# Substitutions in an Antibody Fv Against an Antibiotic Biosynthesis Monooxygenase

The target is the antibiotic biosynthesis monooxygenase from Neokomagataea, possibly one domain of it.

Target sequence: MSHAVHVVAIIRVTPERAPELEAELARCLRDTRKEEGSVSYQISKDLEDIGRFTAVEEWASQAAFEAHLKAPHFQALAALSEKLEAKLDIMQLQPLDPAA

Starting antibody Fv, heavy and light chains, each numbered sequentially: VH: QVQLQESGPGLVKPSETLSLTCTVSGGSISSADYSWVRQPPGKGLEWIGYIDDDGKAYYNPSLKSRLTISVDMSKSQFSLTLSSATAADTAVYYCARGPAFLFFSDFAYWGQGTLVTVSS VL: DIVMTQSPLSLPVTPGEPASISCRSSQSLQPGGGLLRYAWYLQKPGQSPQLLIYLGSFQLSGVPDRFSGSGSGTDFTLKISRVEAEDVGVYYCMQGGNNQPTFGQGTRLEIK

A model of the two together, with the target as the first chain:
């Protein structure tokens, strides 16, 4: 059986590039939430660093997450991020089990 | 477009230090990790090591005892030194961007390569 | 230290024929799930390596559709649906896990 995939991504740019990145992130957010395998997907601005954005994501399966990485909206974000020299950190996570 | 260019001496004497520099242009050196990869004539690719955007270096264990990689952010350069060179270190040396984030495909950008010959 | 083993090491092909190159890792590249940091490169004669496929099956922009990558776990394949003369060179698989990238030995593709 497929397991849910939990992801946190942190995207950083210089402050002067943040408005352009934010606009593209908002577009990617809207389109990503329409993907079949998206369980939850939120991108947030850091309140103390205007160049930092954080995505908190849950995907129904690894296949769903990998399909997201091939989607046109993700590819457009990737192209802009390279142009803006964004630094991206992506972490796939296993939630802690409080019953353990 | 990110561009990478290797520079340094093409001839190194045995027991001396092999030293190369990679200049990064068309992009920020602080936005990705950068590697050295070598290829002995007629043989396959061997990853040497990389330096991350915080200046921390990671080395191929087989070379670690002789190897230093460093970065000069102000010059957009990173450098390789390999001490106690032998004929086995004769190779084309490439710099490359990677390992990378998903947005910056792993080793998508390579320099043209520079041949370093270790010979007396 | 993850060893990548390619086969065949030499692959003569008639133009227009399909080609397939296998790569096997000494341990799973997805041991707890996660992203498959696995790629294919072509080094044409006299050139630097060029990326063809990353993350196992993602084709780099500008790479012809005849190239495809597949596989999981320890067994990975690059396929060329119809070999052309420009495809000549040495193909390398590479894994990028554990901050220690390793390459396969290379497969020399030649026109017979």
């Amino acid at each position: 059986m497929s397991h849910a995939v939990h992801v946190v991504a942190i995207i950083r740019v210089t402050p002067e590039r943040a408005p352009e990145l934010e606009a593209e992130l908002a577009r990617c957010l809207r389109d990503t939430r329409k993907e079949e395998g998206s369980v939850s997907y939120q991108i947030s601005k850091d309140l103390e660093d205007i160049g930092r954005f954080t995505a908190v994501e849950e995907w129904a399966s690894q296949a769903a997450f990998e399909a997201h990485l091939k989607a046109p909206h993700f590819q457009a974000l990737a192209a802009l991020s390279e142009k803006l020299e964004a630094k991206l950190d992506i972490m796939q996570l296993q939630p802690l089990d409080p019953a353990a | 477009q990110v561009q990478l260019q290797e520079s340094g001496p093409g001839l190194v004497k045995p027991s001396e230090t092999l030293s190369l520099t990679c200049t990064v242009s068309g992009g920020s050196i602080s936005s990705a990790d950068y590697s050295w990869v070598r290829q002995p004539p007629g043989k396959g690719l061997e990853w040497i090591g990389y330096i991350d955007d915080d200046g921390k270096a990671y080395y191929n264990p087989s070379l670690k005892s002789r190897l230093t990689i460093s970065v000069d952010m102000s010059k957009s350069q990173f450098s390789l030194t390999l001490s106690s060179a032998t004929a086995a270190d004769t190779a084309v040396y490439y710099c490359a961007r990677g390992p990378a984030f998903l947005f910056f495909s792993d080793f998508a950008y390579w320099g043209q390569g520079t041949l370093v010959t270790v010979s007396s | 230290d993850i060893v990548m083993t390619q086969s065949p090491l030499s692959l003569p092909v008639t133009p227009g024929e399909p080609a397939s190159i296998s790569c096997r890792s000494s341990q799973s590249l997805q041991p707890g799930g996660g992203l498959l940091r696995y790629a294919w490169y072509l080094q044409k004669p006299g050139q630097s390596p060029q990326l063809l496929i990353y993350l196992g099956s993602f084709q780099l922009s500008g790479v012809p559709d005849r190239f495809s990558g597949s596989g999981s776990g320890t067994d990975f394949t690059l396929k060329i649906s119809r070999v052309e003369a420009e495809d000549v060179g040495v193909y390398y698989c590479m894994q990028g896990g554990n901050n220690q990238p390793t390459f396969g030995q290379g497969t020399r593709l030649e026109i017979k």

The binding effects described here are plausible, but they and the structures behind them are computed predictions, not measurements.

## Heavy-chain G26Y/Y109V with light-chain L35T

Would you expect heavy-chain G26Y/Y109V with light-chain L35T to destabilise the complex, compared with the working design, which for now is the starting antibody? Yes, the mutant is predicted to be less stable, so the working design stands. In that design, heavy-chain Y109 hydrogen-bonds to target E82 and lies against it. Light-chain L35 rests on target F65, and its backbone hydrogen-bonds to Q92. Heavy-chain G26 only grazes E85. The mutant has no reliable predicted placement, so its new contacts are unknown. One likely factor is that valine's side chain cannot form the hydrogen bond tyrosine makes, but three substitutions arrive together and the blame cannot be divided.

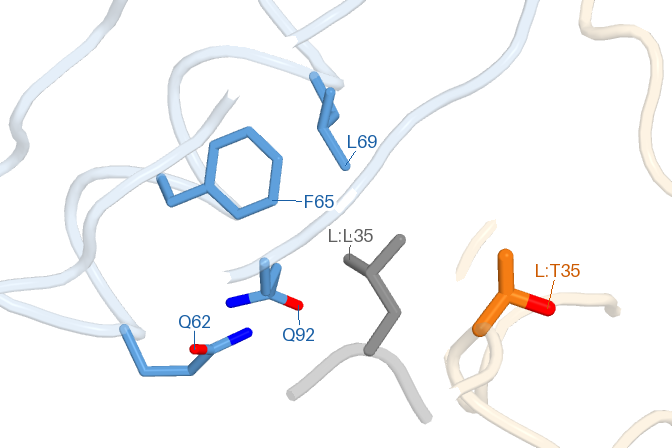
Light-chain L35T, with the old side chain in gray and the new one in orange, near target residues Q62, F65, L69 and Q92 in blue. These views use one predicted model apiece and draw its polar contacts as dashes; the description keeps to bonds found in a majority of the models.

## Light-chain S57G

Describe how the light-chain S57G mutant binds the target compared with the working design. It is predicted to bind more weakly, and serine stays. S57 sits in CDR-L2, where it just brushes target K70. Glycine takes away the small polar side chain, which may cost some affinity for that lysine. So light a contact does not fully account for the result, though, and the mutant's own pose is too uncertain to help.

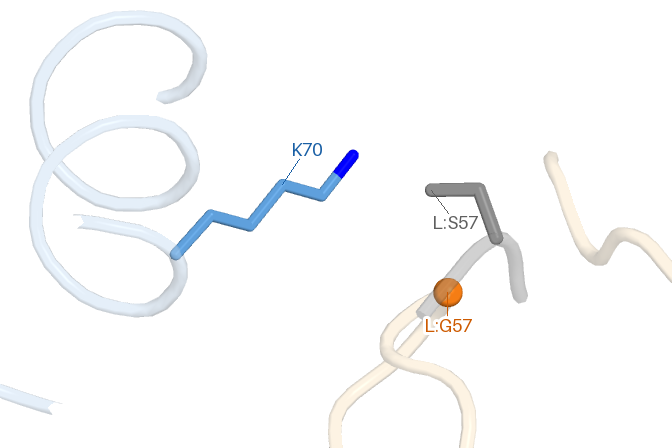
Light-chain S57G near target residue K70.

## Heavy-chain L102I/F103L/F104G

Where does the heavy-chain L102I/F103L/F104G mutant land relative to the working design? Below it, by prediction, and none of the three substitutions is kept. All sit in CDR-H3. Beforehand, L102 covers target I90, F103 lies over F74 and A78, and F104 leans on E82. How the mutant would sit cannot be said with confidence. The set removes two aromatic rings, and the loss of bulk probably hurts, but nothing here shows which position matters most.

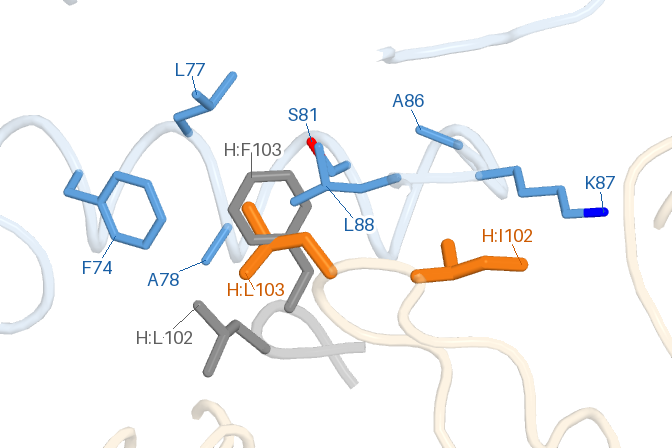
Heavy-chain L102I and F103L near target residues including F74, A78, K87 and L88.

## Heavy-chain F104I

Is the heavy-chain F104I mutant worse at binding than the working design? No, the two are predicted to be comparable, and the working design keeps its phenylalanine. F104 rests against target E82, whereas I104 settles on A78. Isoleucine is still hydrophobic, so a small nonpolar neighbour such as alanine plausibly suits it. An aromatic ring does not seem essential at this position.

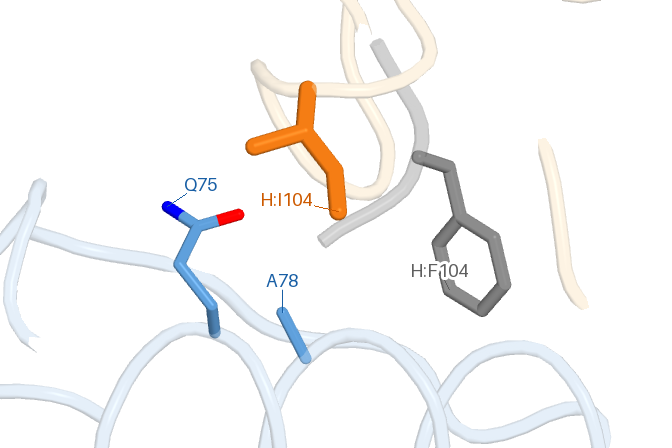
Heavy-chain F104I near target residues Q75 and A78.

## Light-chain L55F

Would you expect light-chain L55F to destabilise the binder–target complex? No, its stability is predicted to stay about the same, and the substitution is not adopted. L55 merely skims target L69, and F55 makes no lasting contact at all. The changes lie elsewhere, in the heavy chain: D53 gains a salt bridge with target R12, F103 meets K87 and F104 meets L88, while F101 loses its hold on L88. These gains and losses may roughly cancel.

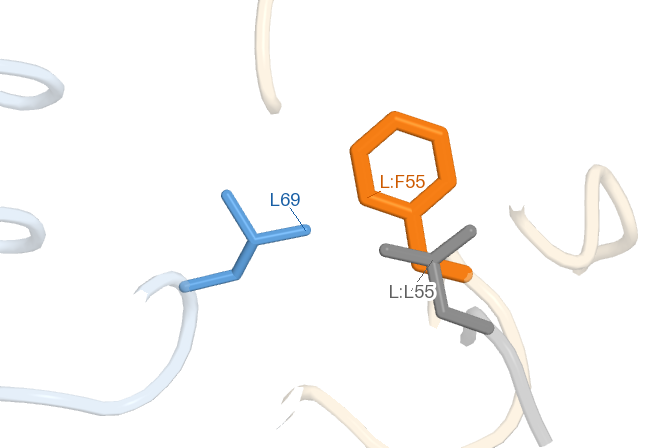
Light-chain L55F near target residue L69.

## Heavy-chain G27N/R97G with light-chain L55I

Describe how the mutant with heavy-chain G27N/R97G and light-chain L55I binds compared with the working design. It is expected to bind more weakly, so the working design is unchanged. Its heavy-chain R97 forms a salt bridge with target E82, while heavy-chain G27 and light-chain L55 only skim E85 and L69. Glycine has no charge to offer E82, which is a likely part of the loss. Still, the three substitutions are not separated, and the mutant's pose is unresolved.

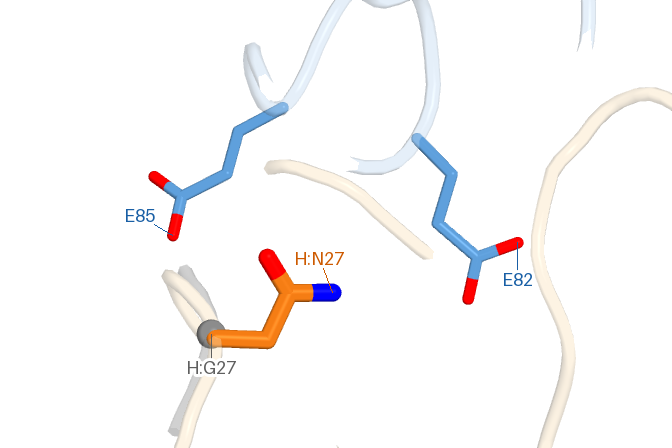
Heavy-chain G27N near target residues E82 and E85.

## Heavy-chain P99G

Where does the heavy-chain P99G mutant land relative to the working design? Above it, according to the prediction, and G99 is carried forward. P99 has no steady contact with the target, and G99 only grazes E82. The benefit seems to come from its neighbours, as the whole pose shifts: the backbone of heavy-chain A100 now hydrogen-bonds to E82, and F101 reaches target F74 and A78. Glycine lacks proline's rigid ring, which may let CDR-H3 settle more closely.

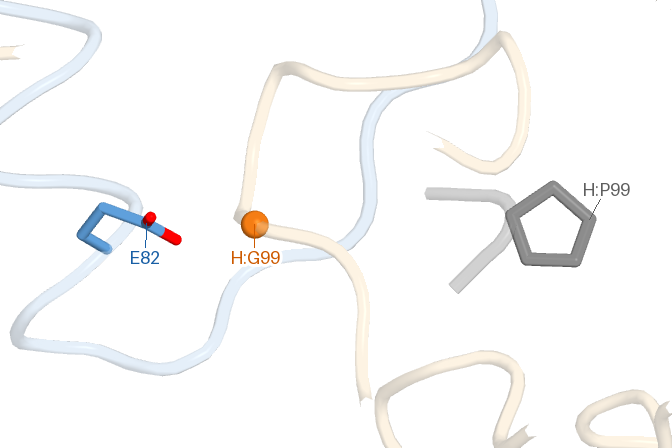
Heavy-chain P99G near target residue E82.

## Heavy-chain F104Q

Is the heavy-chain F104Q mutant worse at binding than the working design? No, it is predicted to be better, and Q104 joins the working design. After the previous shift, F104 has no steady partner. The side chain of Q104 hydrogen-bonds to the backbone of target L88 and lies against that residue. A polar side chain can make such a bond, while phenylalanine and the earlier isoleucine cannot, which may explain the gain.

The pose moves again. Heavy-chain F101 pairs backbone to backbone with target A86, F103 reaches E82, and the light-chain G34 backbone bonds to Q62. In exchange, the heavy chain loses three hydrogen bonds: S28 to E85, and A100 and Y109 to E82.

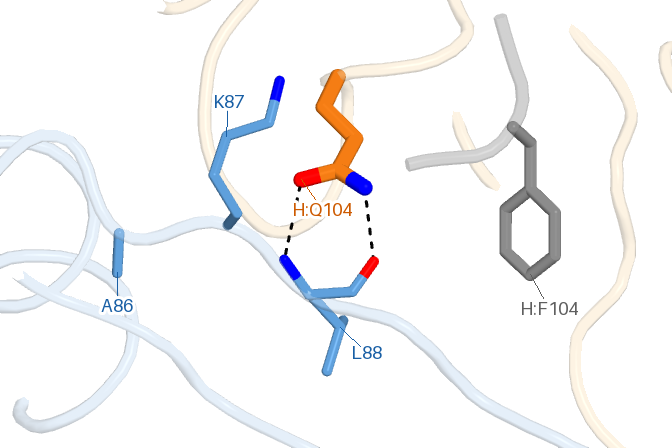
Heavy-chain F104Q near target residues A86, K87 and L88.

## Heavy-chain L102G with light-chain S57H/F58R

Would you expect heavy-chain L102G with light-chain S57H/F58R to destabilise the complex? Yes, and the predicted drop is large, so all three are set aside. In the working design, heavy-chain L102 lies on target F74, light-chain S57 hydrogen-bonds to K70, and light-chain F58 covers L69. The mutant has no dependable pose. Arginine at light-chain 58 would bring positive charge close to K70, a probable source of repulsion, though the other two substitutions may matter as much.

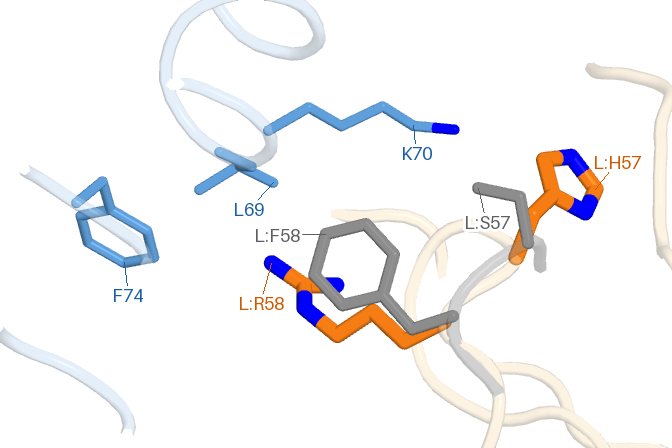
Light-chain S57H and F58R near target residues L69, K70 and F74.

## Light-chain G33N

Describe how the light-chain G33N mutant binds compared with the working design. It is predicted to bind more tightly, and N33 is carried forward. G33, in CDR-L1, touches target Q62 and Q92 only in passing. N33 has equally light contact with I90, M91 and Q92. Heavy-chain L102 gains A78, while the light-chain G34 backbone gives up its hydrogen bond to Q62. Asparagine's larger side chain may help fill the space, but contacts this slight leave much of the gain unexplained.

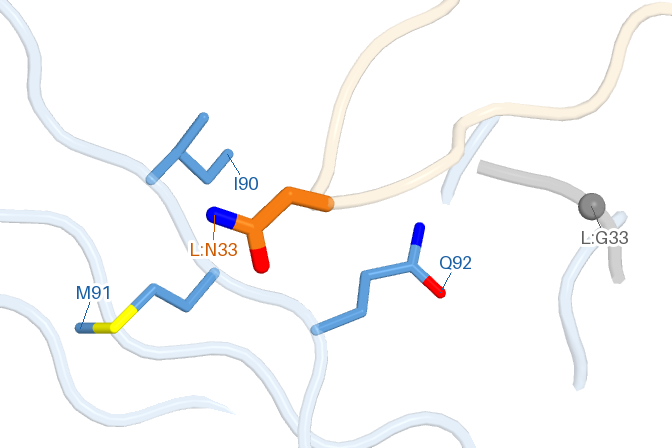
Light-chain G33N near target residues I90, M91 and Q92.

## Heavy-chain F101G

Where does the heavy-chain F101G mutant land relative to the working design? Far below it, by prediction, so F101 remains. This CDR-H3 phenylalanine nestles among target I11, A78, S81 and L88, and its backbone bonds to that of A86. Glycine has no side chain to fill that space, which likely accounts for much of the loss. With only one substitution made, the effect belongs to this position, even though the mutant's pose is unclear.

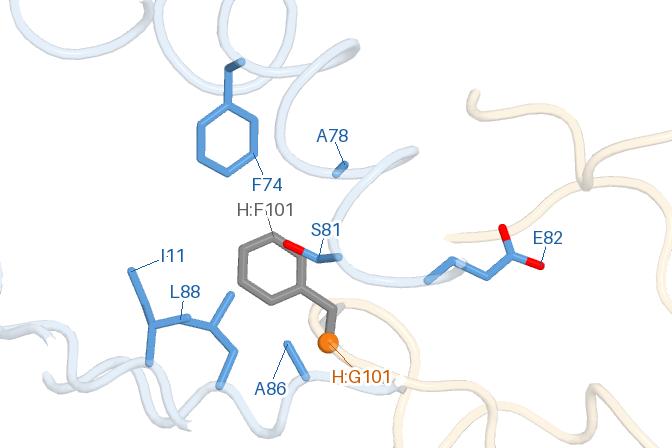
Heavy-chain F101G near target residues including I11, A78, S81 and L88.

## Heavy-chain S31A/A100S with light-chain R37S

Is the mutant with heavy-chain S31A/A100S and light-chain R37S worse at binding than the working design? No, it is predicted to be better, and all three substitutions are carried forward. Heavy-chain A31 now touches target E85, where S31 had no steady contact. A100 simply lay against E82 and E85. S100 adds side-chain hydrogen bonds to E82 and to the backbone of A86, which alanine's side chain cannot make, along with backbone bonds to E82 and L88. Light-chain position 37 has no steady contact before or after.

Around them, the heavy-chain S28 backbone bonds to E85, R97 forms a salt bridge with E85, and the F101 backbone turns from A86 to E82. Q104 no longer lies against L88, and light-chain G34 loses a backbone bond to Q92. Serine at 100 is a plausible contributor, but the trio is not untangled.

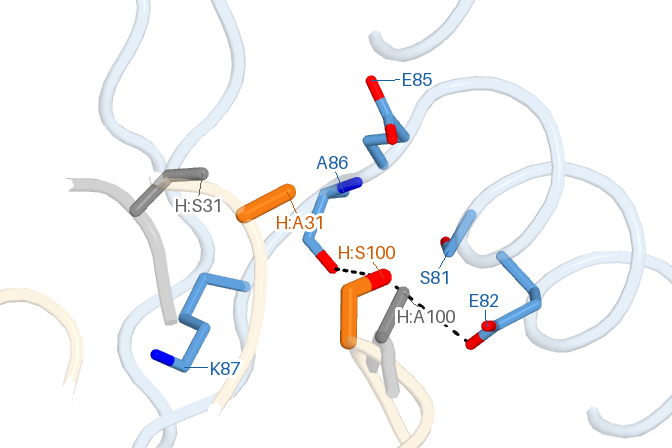
Heavy-chain S31A and A100S near target residues including E82, E85 and A86.

## Heavy-chain D53E/D106N with light-chain F58I

Would you expect heavy-chain D53E/D106N with light-chain F58I to destabilise the complex? Yes, it is predicted to be less stable, and the working design holds. Heavy-chain E53 keeps the salt bridge that D53 makes with target K87, as both carry negative charge. Heavy-chain position 106 has no steady contact either way. Light-chain F58 covers L69, K70 and Q75, while I58 keeps only the last two. Light-chain Y54 gains a hydrogen bond to Q75, but N33 leaves I90. The smaller, non-aromatic isoleucine may be a weak point, though the grouping prevents a firm verdict.

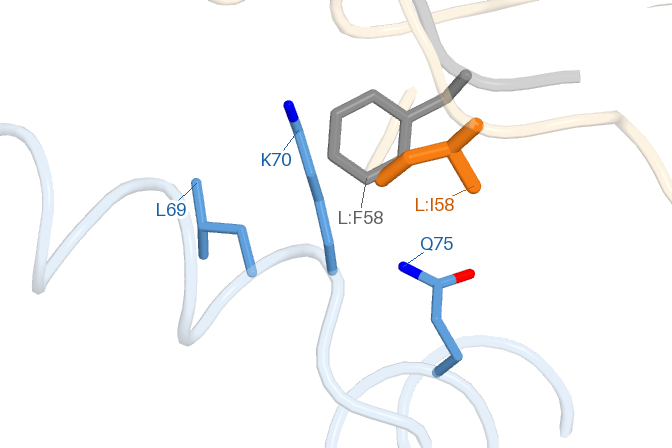
Light-chain F58I near target residues L69, K70 and Q75.

## Heavy-chain G27N/S28R with light-chain F58D

Describe how the mutant with heavy-chain G27N/S28R and light-chain F58D binds compared with the working design. It is predicted to bind far more weakly, and nothing is adopted. Heavy-chain G27 only skims target E85, while the S28 backbone hydrogen-bonds to it. Light-chain F58 again covers L69, K70 and Q75. Aspartate there replaces a hydrophobic ring with a charge, a poor match for L69. That may contribute, but the three changes are inseparable and the mutant's placement is uncertain.

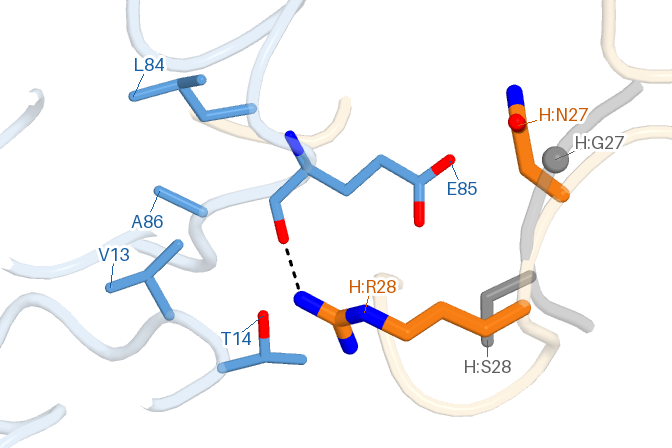
Heavy-chain G27N and S28R near target residues including L84, E85 and A86.

## Heavy-chain F101G, in the current working design

Where does the heavy-chain F101G mutant land relative to the working design, now that the surrounding loop has changed? Far below it, by prediction, so phenylalanine stays. F101 still sits among target I11, A78, S81 and L88, but its backbone now hydrogen-bonds to E82 rather than A86. The likely reason is again the missing bulk of the aromatic side chain. The position appears to matter in both backgrounds.

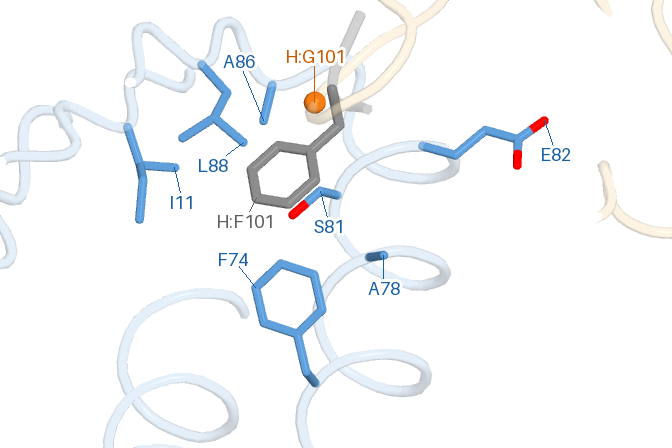
Heavy-chain F101G near target residues including I11, A78, S81, E82 and L88.

## Heavy-chain F103Y with light-chain G32S/N33T

Is the mutant with heavy-chain F103Y and light-chain G32S/N33T worse at binding than the working design? Yes, it is predicted to be worse, and the working design is kept. Heavy-chain Y103 stays against target E82, just as F103 does. Light-chain G32 loses its faint touch on Q92 when it becomes serine. N33 rests on I90, while T33 only grazes I90 and M91. There are gains too: the light-chain G34 backbone bonds to Q92, and L35 meets F65. The contacts do not clearly explain the drop.

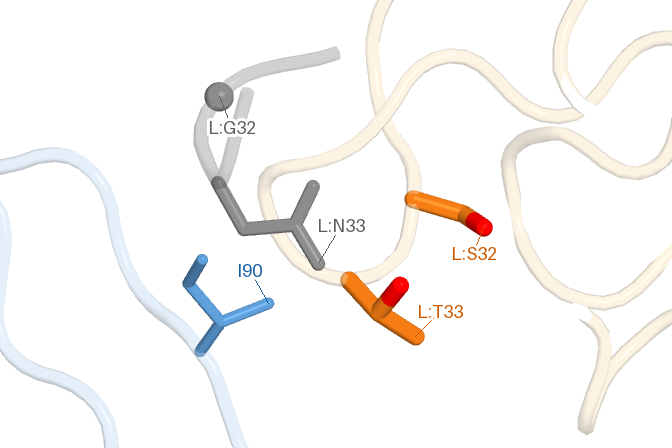
Light-chain G32S and N33T near target residue I90.

## Light-chain P101R

Would you expect light-chain P101R to destabilise the binder–target complex? No, the complex is predicted to be more stable, and R101 enters the working design. Position 101 lies in CDR-L3, yet neither proline nor arginine makes a steady contact with the target. No other contact is seen to change, so the interface offers no explanation.

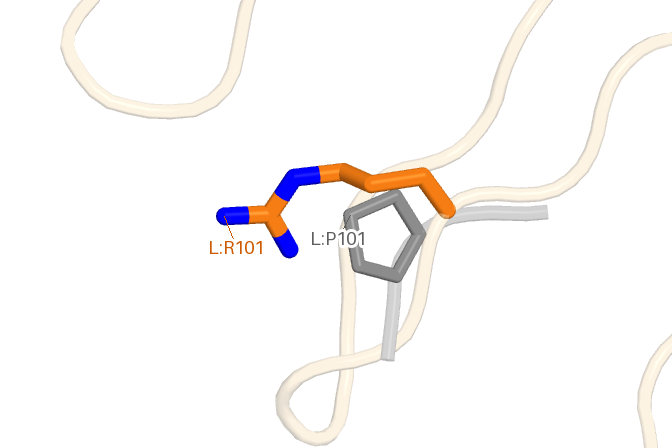
Light-chain P101R, with no target residue close enough to be drawn.

## The final design

The last working design is also the best overall, and it is predicted to bind far better than the starting antibody. It carries heavy-chain S31A, P99G, A100S and F104Q, with light-chain G33N, R37S and P101R.

Final antibody Fv, heavy and light chains: VH: QVQLQESGPGLVKPSETLSLTCTVSGGSISAADYSWVRQPPGKGLEWIGYIDDDGKAYYNPSLKSRLTISVDMSKSQFSLTLSSATAADTAVYYCARGGSFLFQSDFAYWGQGTLVTVSS VL: DIVMTQSPLSLPVTPGEPASISCRSSQSLQPGNGLLSYAWYLQKPGQSPQLLIYLGSFQLSGVPDRFSGSGSGTDFTLKISRVEAEDVGVYYCMQGGNNQRTFGQGTRLEIK

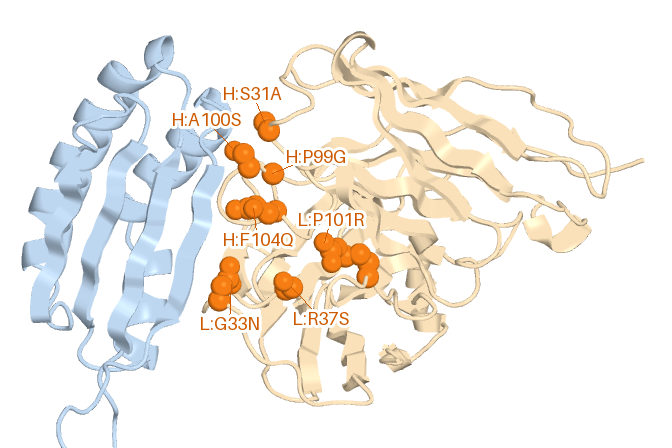
The whole final complex, with the target in pale blue, the binder in pale orange and the side chains that differ from the start as orange spheres.

## What this target wants from a binder

The predictions favor a heavy chain that fills a hydrophobic patch and also answers the charges around it. F101 is the clearest anchor: it needs a large aromatic side chain among target I11, A78, S81 and L88, and glycine is predicted to be very costly there both times. L102 adds hydrophobic cover over F74 and A78.

Target E82 and E85 favor positive charge and hydrogen bonds. R97 supplies the charge and S100 the bonds, though each was changed only alongside other residues. K87 pairs with negative charge at heavy-chain 53, and glutamate keeps that contact. At heavy-chain 104, polar glutamine is favored for reaching the L88 backbone, while isoleucine merely matched phenylalanine in an earlier background. At 99, glycine is favored over proline.

On the light chain, S57 is worth keeping for its link to K70, since glycine alone is predicted to weaken binding. F58 covers L69 and K70. Arginine, isoleucine and aspartate there all appear in weaker mutants, but always in company, so the case for an aromatic is suggestive only. N33 is favored over glycine, and threonine remains unsettled because it was tried only within a group.

What to avoid, then, is emptying the space F101 fills, and probably placing a charge at light-chain 58. Light-chain P101R is a reminder that a predicted gain can come without any visible contact to explain it.